Scientist: The surface this antibody Fv covers is a patch of strands and adjoining loops on a putative tail fiber protein from Fusobacterium mortiferum, one containing a gp53-like C-terminal domain.

The target sequence is: MDNLIRINSDINTNILIKTGIFNSKVASGEENTIFFETPFPYKCIAVLVVDSGTSGVAITSWKIHATPTRTSFRAYYTNVQGNASSPYLTYLAIGY

The starting binder is: VH: QVQLVQSGGEVKKPGASVKVSCKASGYPIEEGDISWVRQAPGQGLEWMGWIDPGDGETKYAQKVQGRVSMTIDTHTSTANMELRSLRSDDTAVYYCAKLKFYGYGYEDGYFIDVWGQGTTVTVSS VL: DVVMTQSPLSLPVTLGQPASISCRSSQSLLIGGGVNILSWFQQRPGQSPRRLIYKASIRDSGVPDRFSGSGSGTDFTLKISRVEAEDVGVYYCMQGLQEPLTFGGGTKVEIK

A model of the two together, with the target as the first chain:
């Protein structure tokens, strides 16, 4: 039996999920602004990110900075192992 | 070009309020926090607070806590600072400034990237 | 609060001669990656501040190379290798590591 997930009844609208892959063109520690392909109609509730680099040459840790907007979120990376030059992140964003 | 363009100077009486606007151009206002800094005549620079464009979260300097409100309207790319219950020692040039973030792991900090041209507020009885 | 102390407060300089401005913070401004959260600004008479140096030593775009920044941790220096007439103004250091953001008291550079 699958688990039933219920959305908080204080939000009487459809929950939207947006995903994407982003390639950073700035140095480690510098902030990236990542724009959703289309904005959320009302609000971005949360964004989760993960390092999705291409090889074992470098490992990065990505951190969200500041609260996401309807249009974008901000993130930066730190090198954990090796030195990434243009690392990738994959994101999952939830909002309405 | 990245620019912050502020509203014109104002003369106010003690007890009044002033609202200074700051329009961002050349970049999406969401890309960085906006800070406000003031400078009394012949004096140094004093930080007043900043606002996060994402959720409108603010942090105010102790000296102006309770009298200041900062907002951002992302549709018009405009930040506003309102200072209420003005006193003569609020006479100053008020600057908006774009913050630039830098982080390393859990350590982080801010640089000021761009300054507005300043707005002179004169409070006289 | 992080206290930023500049010296000297007034710096009269002969044209073409070097100038050196000191800034000291009450706490270390160094974070990981070897980065100091320290900026230098120039304010010419009647103008808004302009960034000269960030991360203690990186010159902002369009800033002449006669300006240089050095130091780490708590002690920082701004140098002007050959002062020009256009360099007259007040110079401020700023720390951005902890709220509230705090500035040095300023150093007024003037031609004698």

Colleague: Every structure and outcome here is computed by a prediction model, with no experimental check. HC and LC mark the binder's heavy and light chains, each numbered sequentially rather than by an antibody scheme. Residues without a chain label belong to the target.

Scientist: What happens with HC D108G? That CDR-H3 aspartate has no stable contact with the target.

Colleague: The swap is predicted to be harmless, and the start remains the running best. Glycine makes no stable contact either. Nearby, HC Y102 picks up E30 while HC F101 lets go of E31.

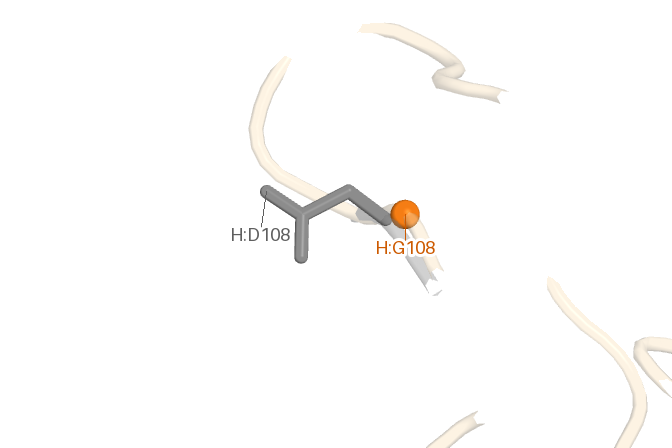
HC D108G has no target residue near enough to draw; close-ups show old side chains gray, new ones orange and target residues blue. Dashes in these pictures mark polar contacts in a single prediction; some don't hold up in repeat predictions, and the text doesn't count them.

Scientist: And HC P28L, where a CDR-H1 proline rests against F35?

Colleague: No real change is expected, so proline stays. Leucine also rests on F35, suggesting that either nonpolar side chain suits the ring.

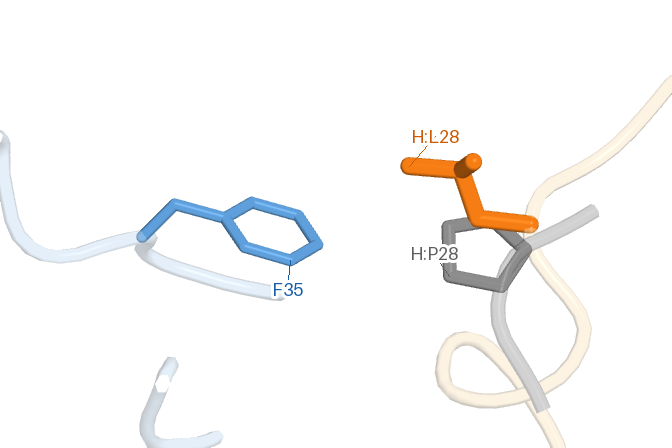
HC P28L beside target F35.

Scientist: HC K100 in CDR-H3 only grazes E30. What about HC K100R?

Colleague: It is predicted to be harmless and is not kept. Arginine forms a salt bridge with E30, but the cost of pulling both charges from water may cancel the gain.

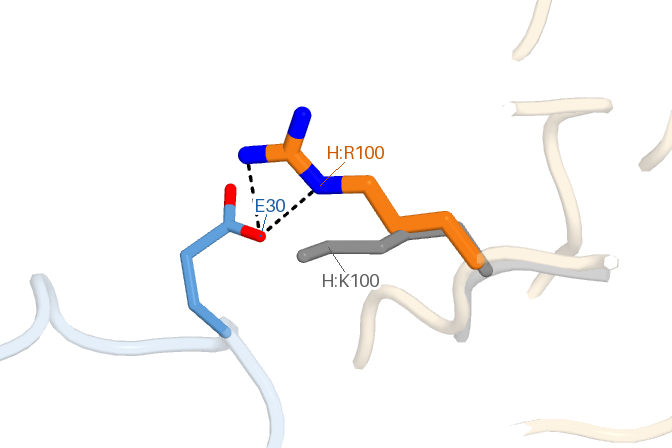
HC K100R beside target E30.

Scientist: How does HC G32R + HC G103L fare? The first glycine, in CDR-H1, brushes R74. The second, in CDR-H3, shares a backbone-to-backbone hydrogen bond with G29.

Colleague: This design is expected to hurt badly and is dropped. The binder can no longer be placed reliably on the target. Large side chains may not fit where glycines sit, but the pair cannot tell us which swap is responsible.

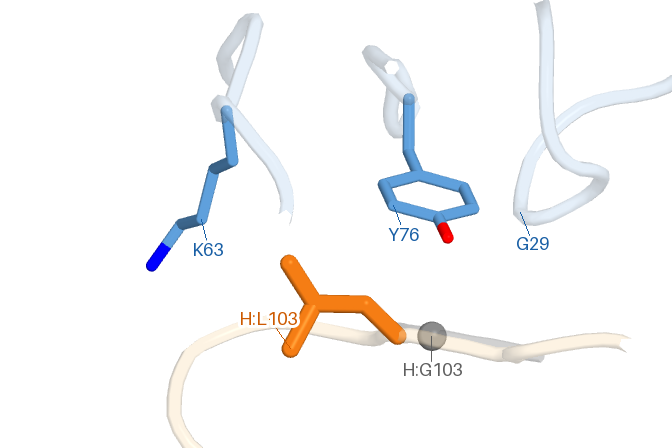
HC G103L with target G29, K63 and Y76.

Scientist: What about HC Y106D? That CDR-H3 tyrosine scarcely reaches K63.

Colleague: It is predicted to be helpful and becomes the running best. Aspartate makes a salt bridge with K63, so a negative charge probably suits this spot better than a loosely engaged ring.

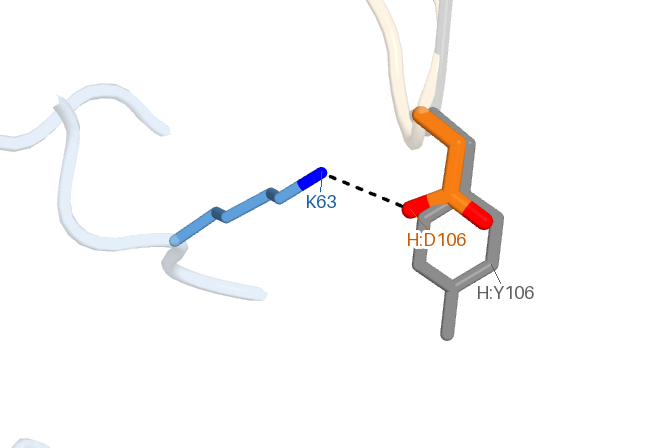
HC Y106D beside target K63.

Scientist: Next is HC G105L + LC I58N. The glycine's backbone hydrogen-bonds to Y76 and T78, while the CDR-L2 isoleucine has no lasting target contact.

Colleague: Together they are expected to help, and both enter the running best. Leucine keeps the backbone bonds and adds packing against T78, while LC N58 still has no stable partner. The packing is a plausible cause, though this design alone cannot assign credit.

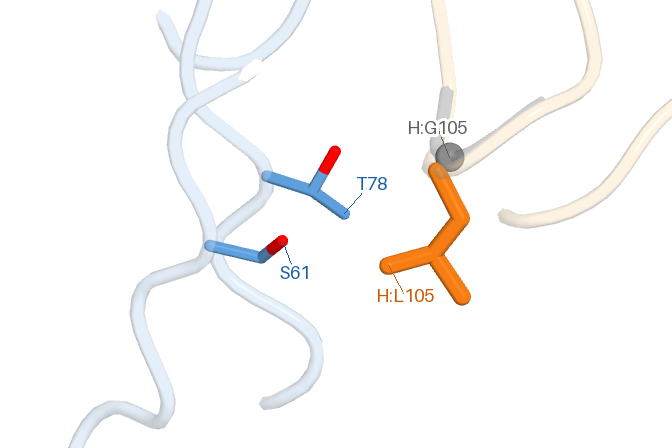
HC G105L with target S61 and T78.

Scientist: What does HC G103M do, at the glycine bonded to the backbone of G29?

Colleague: It is predicted to be very harmful, so glycine stays. Methionine keeps that bond and leans on Y76, but the backbone of HC L105 loses its bond to Y76. The added bulk may push the loop out of position.

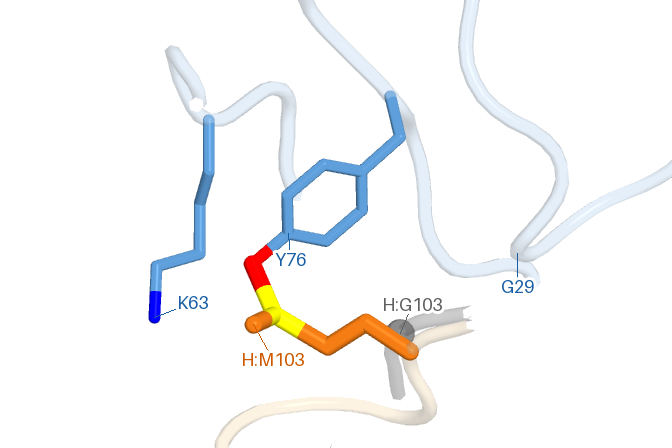
HC G103M with target G29, K63 and Y76.

Scientist: And HC L105G? The leucine packs against T78, with backbone bonds to Y76 and T78.

Colleague: Going back is expected to hurt, and leucine is retained. Glycine keeps the backbone bonds but loses the packing. Since LC N58 is still present, this isolates a contribution from the leucine, probably through covering T78.

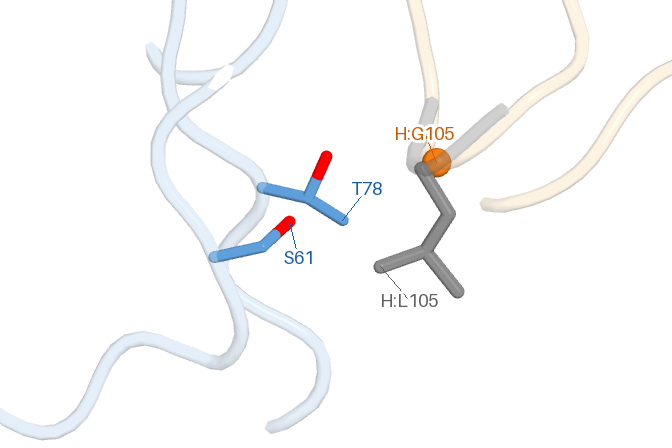
HC L105G with target S61 and T78.

Scientist: HC D52 in CDR-H2 forms a salt bridge with R74. What comes of HC D52E?

Colleague: This swap is predicted to be helpful and joins the running best. Glutamate gives up R74, packs against A66 and hydrogen-bonds to both the backbone and side chain of T67. HC D55 loses T67, and HC E30 gains contact with F35. The extra methylene probably brings better partners within reach, while HC D33 still pairs with R74.

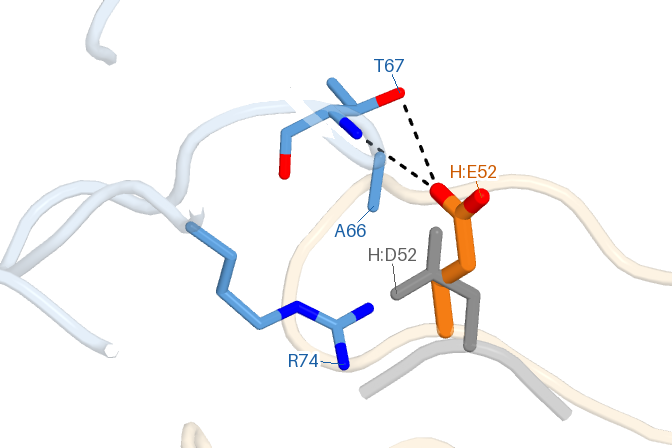
HC D52E with target A66, T67 and R74.

Scientist: What about HC G32S, at the glycine that brushes R74?

Colleague: It is expected neither to help nor to hurt, and is left out. Serine also just skims R74, and HC D55 regains contact with T67. A small side chain seems to fit without adding much.

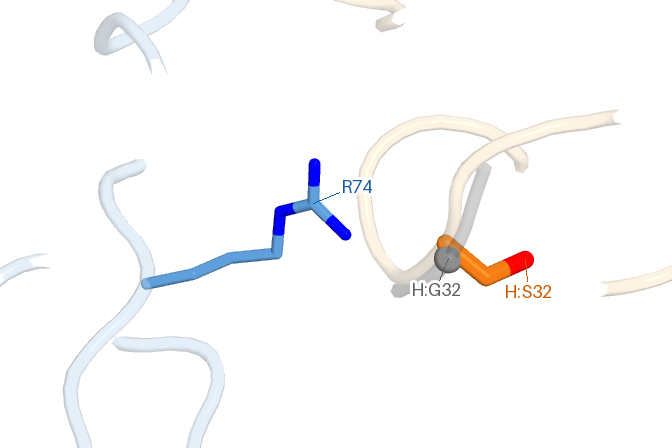
HC G32S beside target R74.

Scientist: And HC P28I + HC G32S, changing the proline on F35 along with that glycine near R74?

Colleague: The pair is predicted to be harmless, leaving the running best unchanged. Isoleucine lies against F35 and serine hardly meets R74. HC E30 shifts from F35 to T69, apparently an even trade.

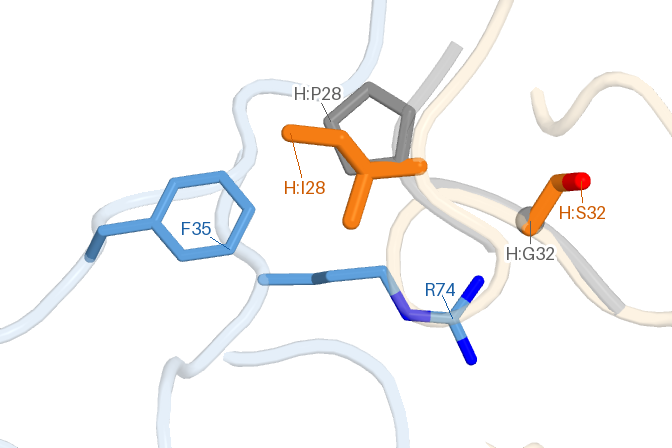
HC P28I + HC G32S with target F35 and R74.

Scientist: HC Y110 in CDR-H3 both packs against H65 and hydrogen-bonds to it. How does HC Y110E do?

Colleague: The prediction is that it is severely harmful, so tyrosine stays. No dependable binding arrangement emerges, so new contacts cannot be read. Glutamate can accept hydrogen bonds, but probably cannot replace a broad ring against histidine.

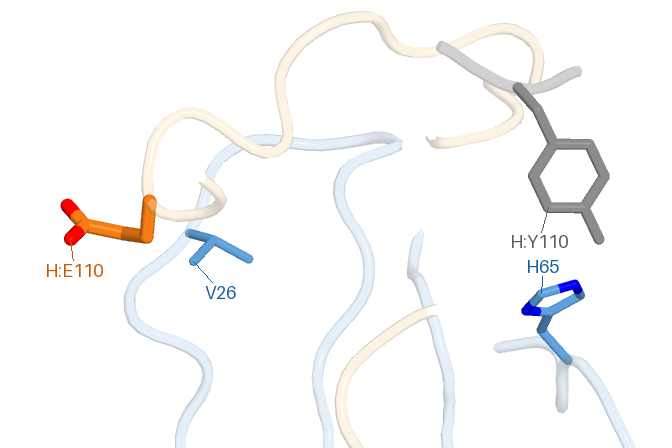
HC Y110E, laid onto the earlier design's pose, with target V26 and H65.

Scientist: What about HC G103D, again at the glycine bonded to G29?

Colleague: That is expected to hurt and is set aside. Aspartate keeps the G29 bond and touches Y76. Despite new contacts elsewhere with T67, T69 and R74, HC L105 loses its backbone bond to Y76, and HC E52 its bond to the backbone of T67. Methionine costs the same Y76 bond, which suggests a problem of space more than charge.

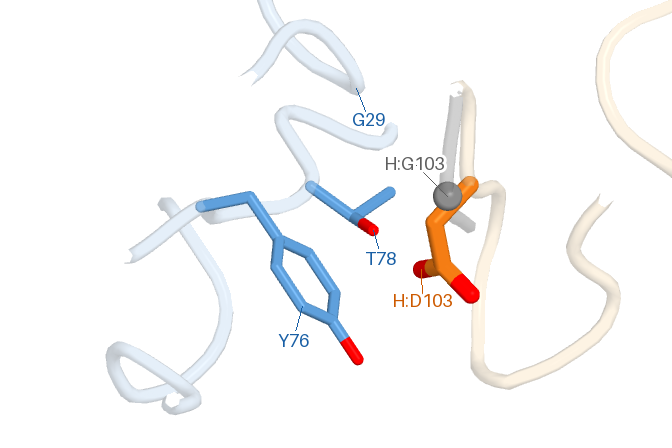
HC G103D with target G29, Y76 and T78.

Scientist: Then comes HC F101Y + HC Y104G in CDR-H3. The phenylalanine sits against E31, H65 and Y76, and the tyrosine against T78.

Colleague: This design is predicted to be harmful, and neither swap is kept. HC Y101 holds the same contacts and adds a hydrogen bond to Y76, but HC G104 only grazes Y76 and T78. Some contacts form elsewhere, yet HC L105 loses its backbone bonds and HC E52 its bond to the T67 backbone. Removing the ring may loosen the loop, though the two effects are not separated.

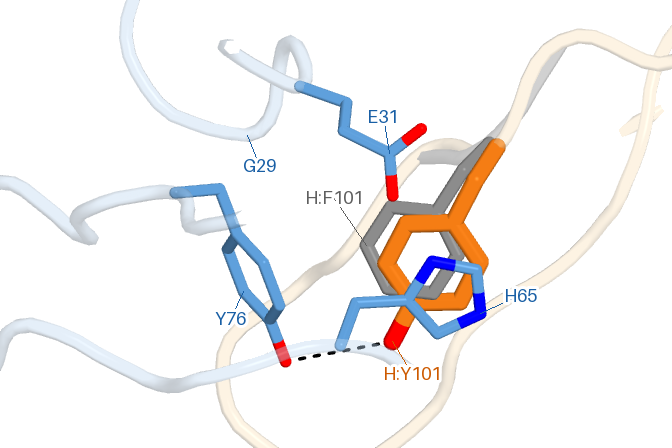
HC F101Y with target G29, E31, H65 and Y76.

Scientist: How about HC P28I alone, at the proline on F35?

Colleague: It is predicted to be harmless, with no gain to carry forward. Isoleucine meets F35 as proline and leucine do, so the exact shape seems unimportant.

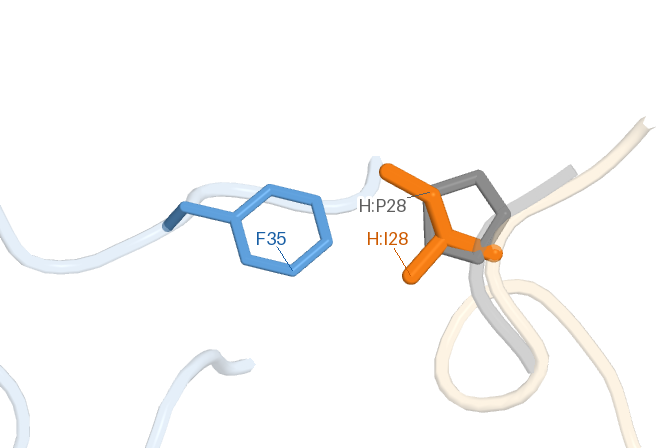
HC P28I beside target F35.

Scientist: HC Y102 in CDR-H3 lies across G29 and E30. What does HC Y102Q do?

Colleague: Glutamine is expected to hurt, so the running best stands. It touches G29 and hydrogen-bonds to the backbone of S28, but loses E30, and the bond from HC E52 to the T67 backbone also goes. A new hydrogen bond apparently does not make up for the ring's coverage.

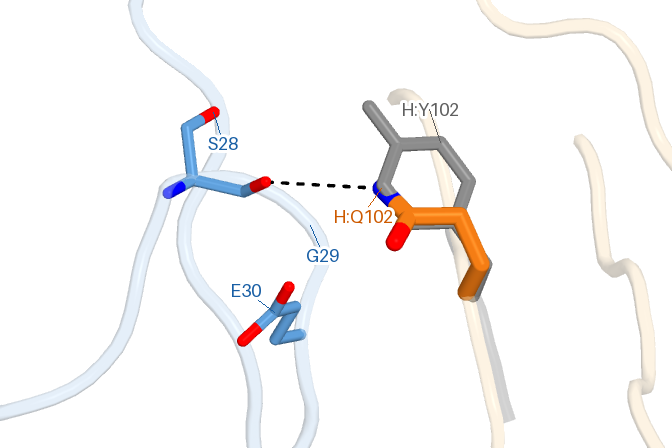
HC Y102Q with target S28, G29 and E30.

Scientist: And HC Y104E, at the tyrosine resting on T78?

Colleague: The swap is predicted to be harmful and is not adopted. Glutamate makes only glancing contact with Y76 and T78, although the HC L105 backbone gains a bond to K63. As in the design with glycine here, lost ring packing is a likely cause.

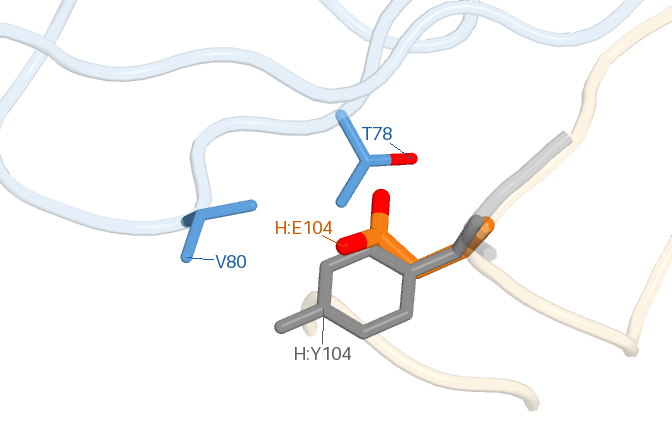
HC Y104E with target T78 and V80.

Scientist: What about HC P28K + HC Y102T? The proline touches F35, and the tyrosine G29 and E30.

Colleague: The two together are expected to hurt and are discarded. Lysine still meets F35, while threonine trades the ring's packing for a hydrogen bond to the G29 backbone. HC D55 gains T67, but HC E30 loses F35 and HC E52 its bond to the T67 backbone. The glutamine result points toward the missing tyrosine, though lysine may contribute.

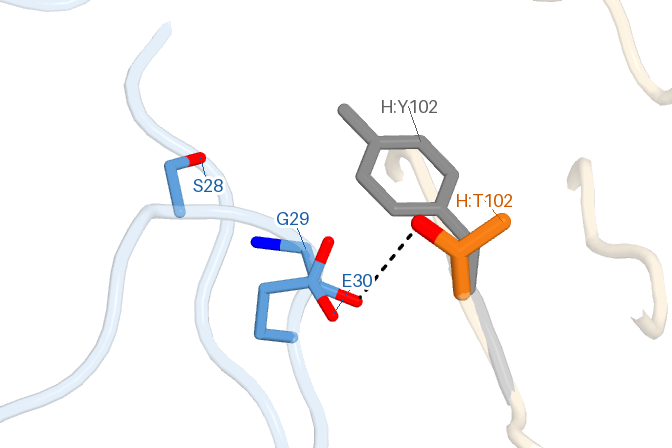
HC Y102T with target S28, G29 and E30.

Scientist: Which design is best overall?

Colleague: It is HC D52E + HC G105L + HC Y106D + LC I58N, predicted to be far better than the start, with a confidently modelled interface.

Its sequence is: VH: QVQLVQSGGEVKKPGASVKVSCKASGYPIEEGDISWVRQAPGQGLEWMGWIEPGDGETKYAQKVQGRVSMTIDTHTSTANMELRSLRSDDTAVYYCAKLKFYGYLDEDGYFIDVWGQGTTVTVSS VL: DVVMTQSPLSLPVTLGQPASISCRSSQSLLIGGGVNILSWFQQRPGQSPRRLIYKASNRDSGVPDRFSGSGSGTDFTLKISRVEAEDVGVYYCMQGLQEPLTFGGGTKVEIK

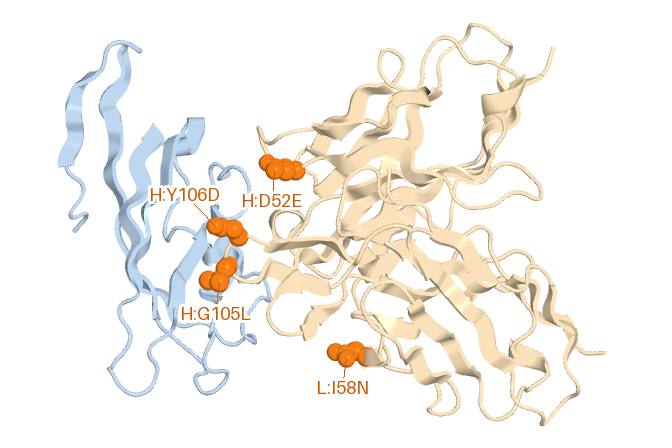
The whole final complex, with the target pale blue, the binder pale orange and side chains that differ from the start as orange spheres.

Scientist: So what does this target want from a binder?

Colleague: The predictions favor a CDR-H3 that lays aromatic rings on the surface: HC Y102 on G29 and E30, HC Y104 on T78, and HC Y110 on H65. They favor glycine at HC 103, a leucine at HC 105 that covers T60, T78 and V80 while keeping its backbone bonds, and an acid at HC 106 facing K63. In CDR-H2, they prefer glutamate at HC 52, long enough to reach T67.

HC F101 against E31, H65 and Y76 also belongs to the modelled interface, as do the salt bridges from HC D33 to R74 and LC K55 to E30, though no design isolates their worth. HC 28 accepts several nonpolar shapes against F35, and HC 32 tolerates serine.

The predictions argue against adding a side chain at HC 103, replacing the tyrosines at HC 102, 104 or 110 with smaller polar or acidic residues, and gaining a contact at the expense of the loop's backbone bonds to Y76 and T78.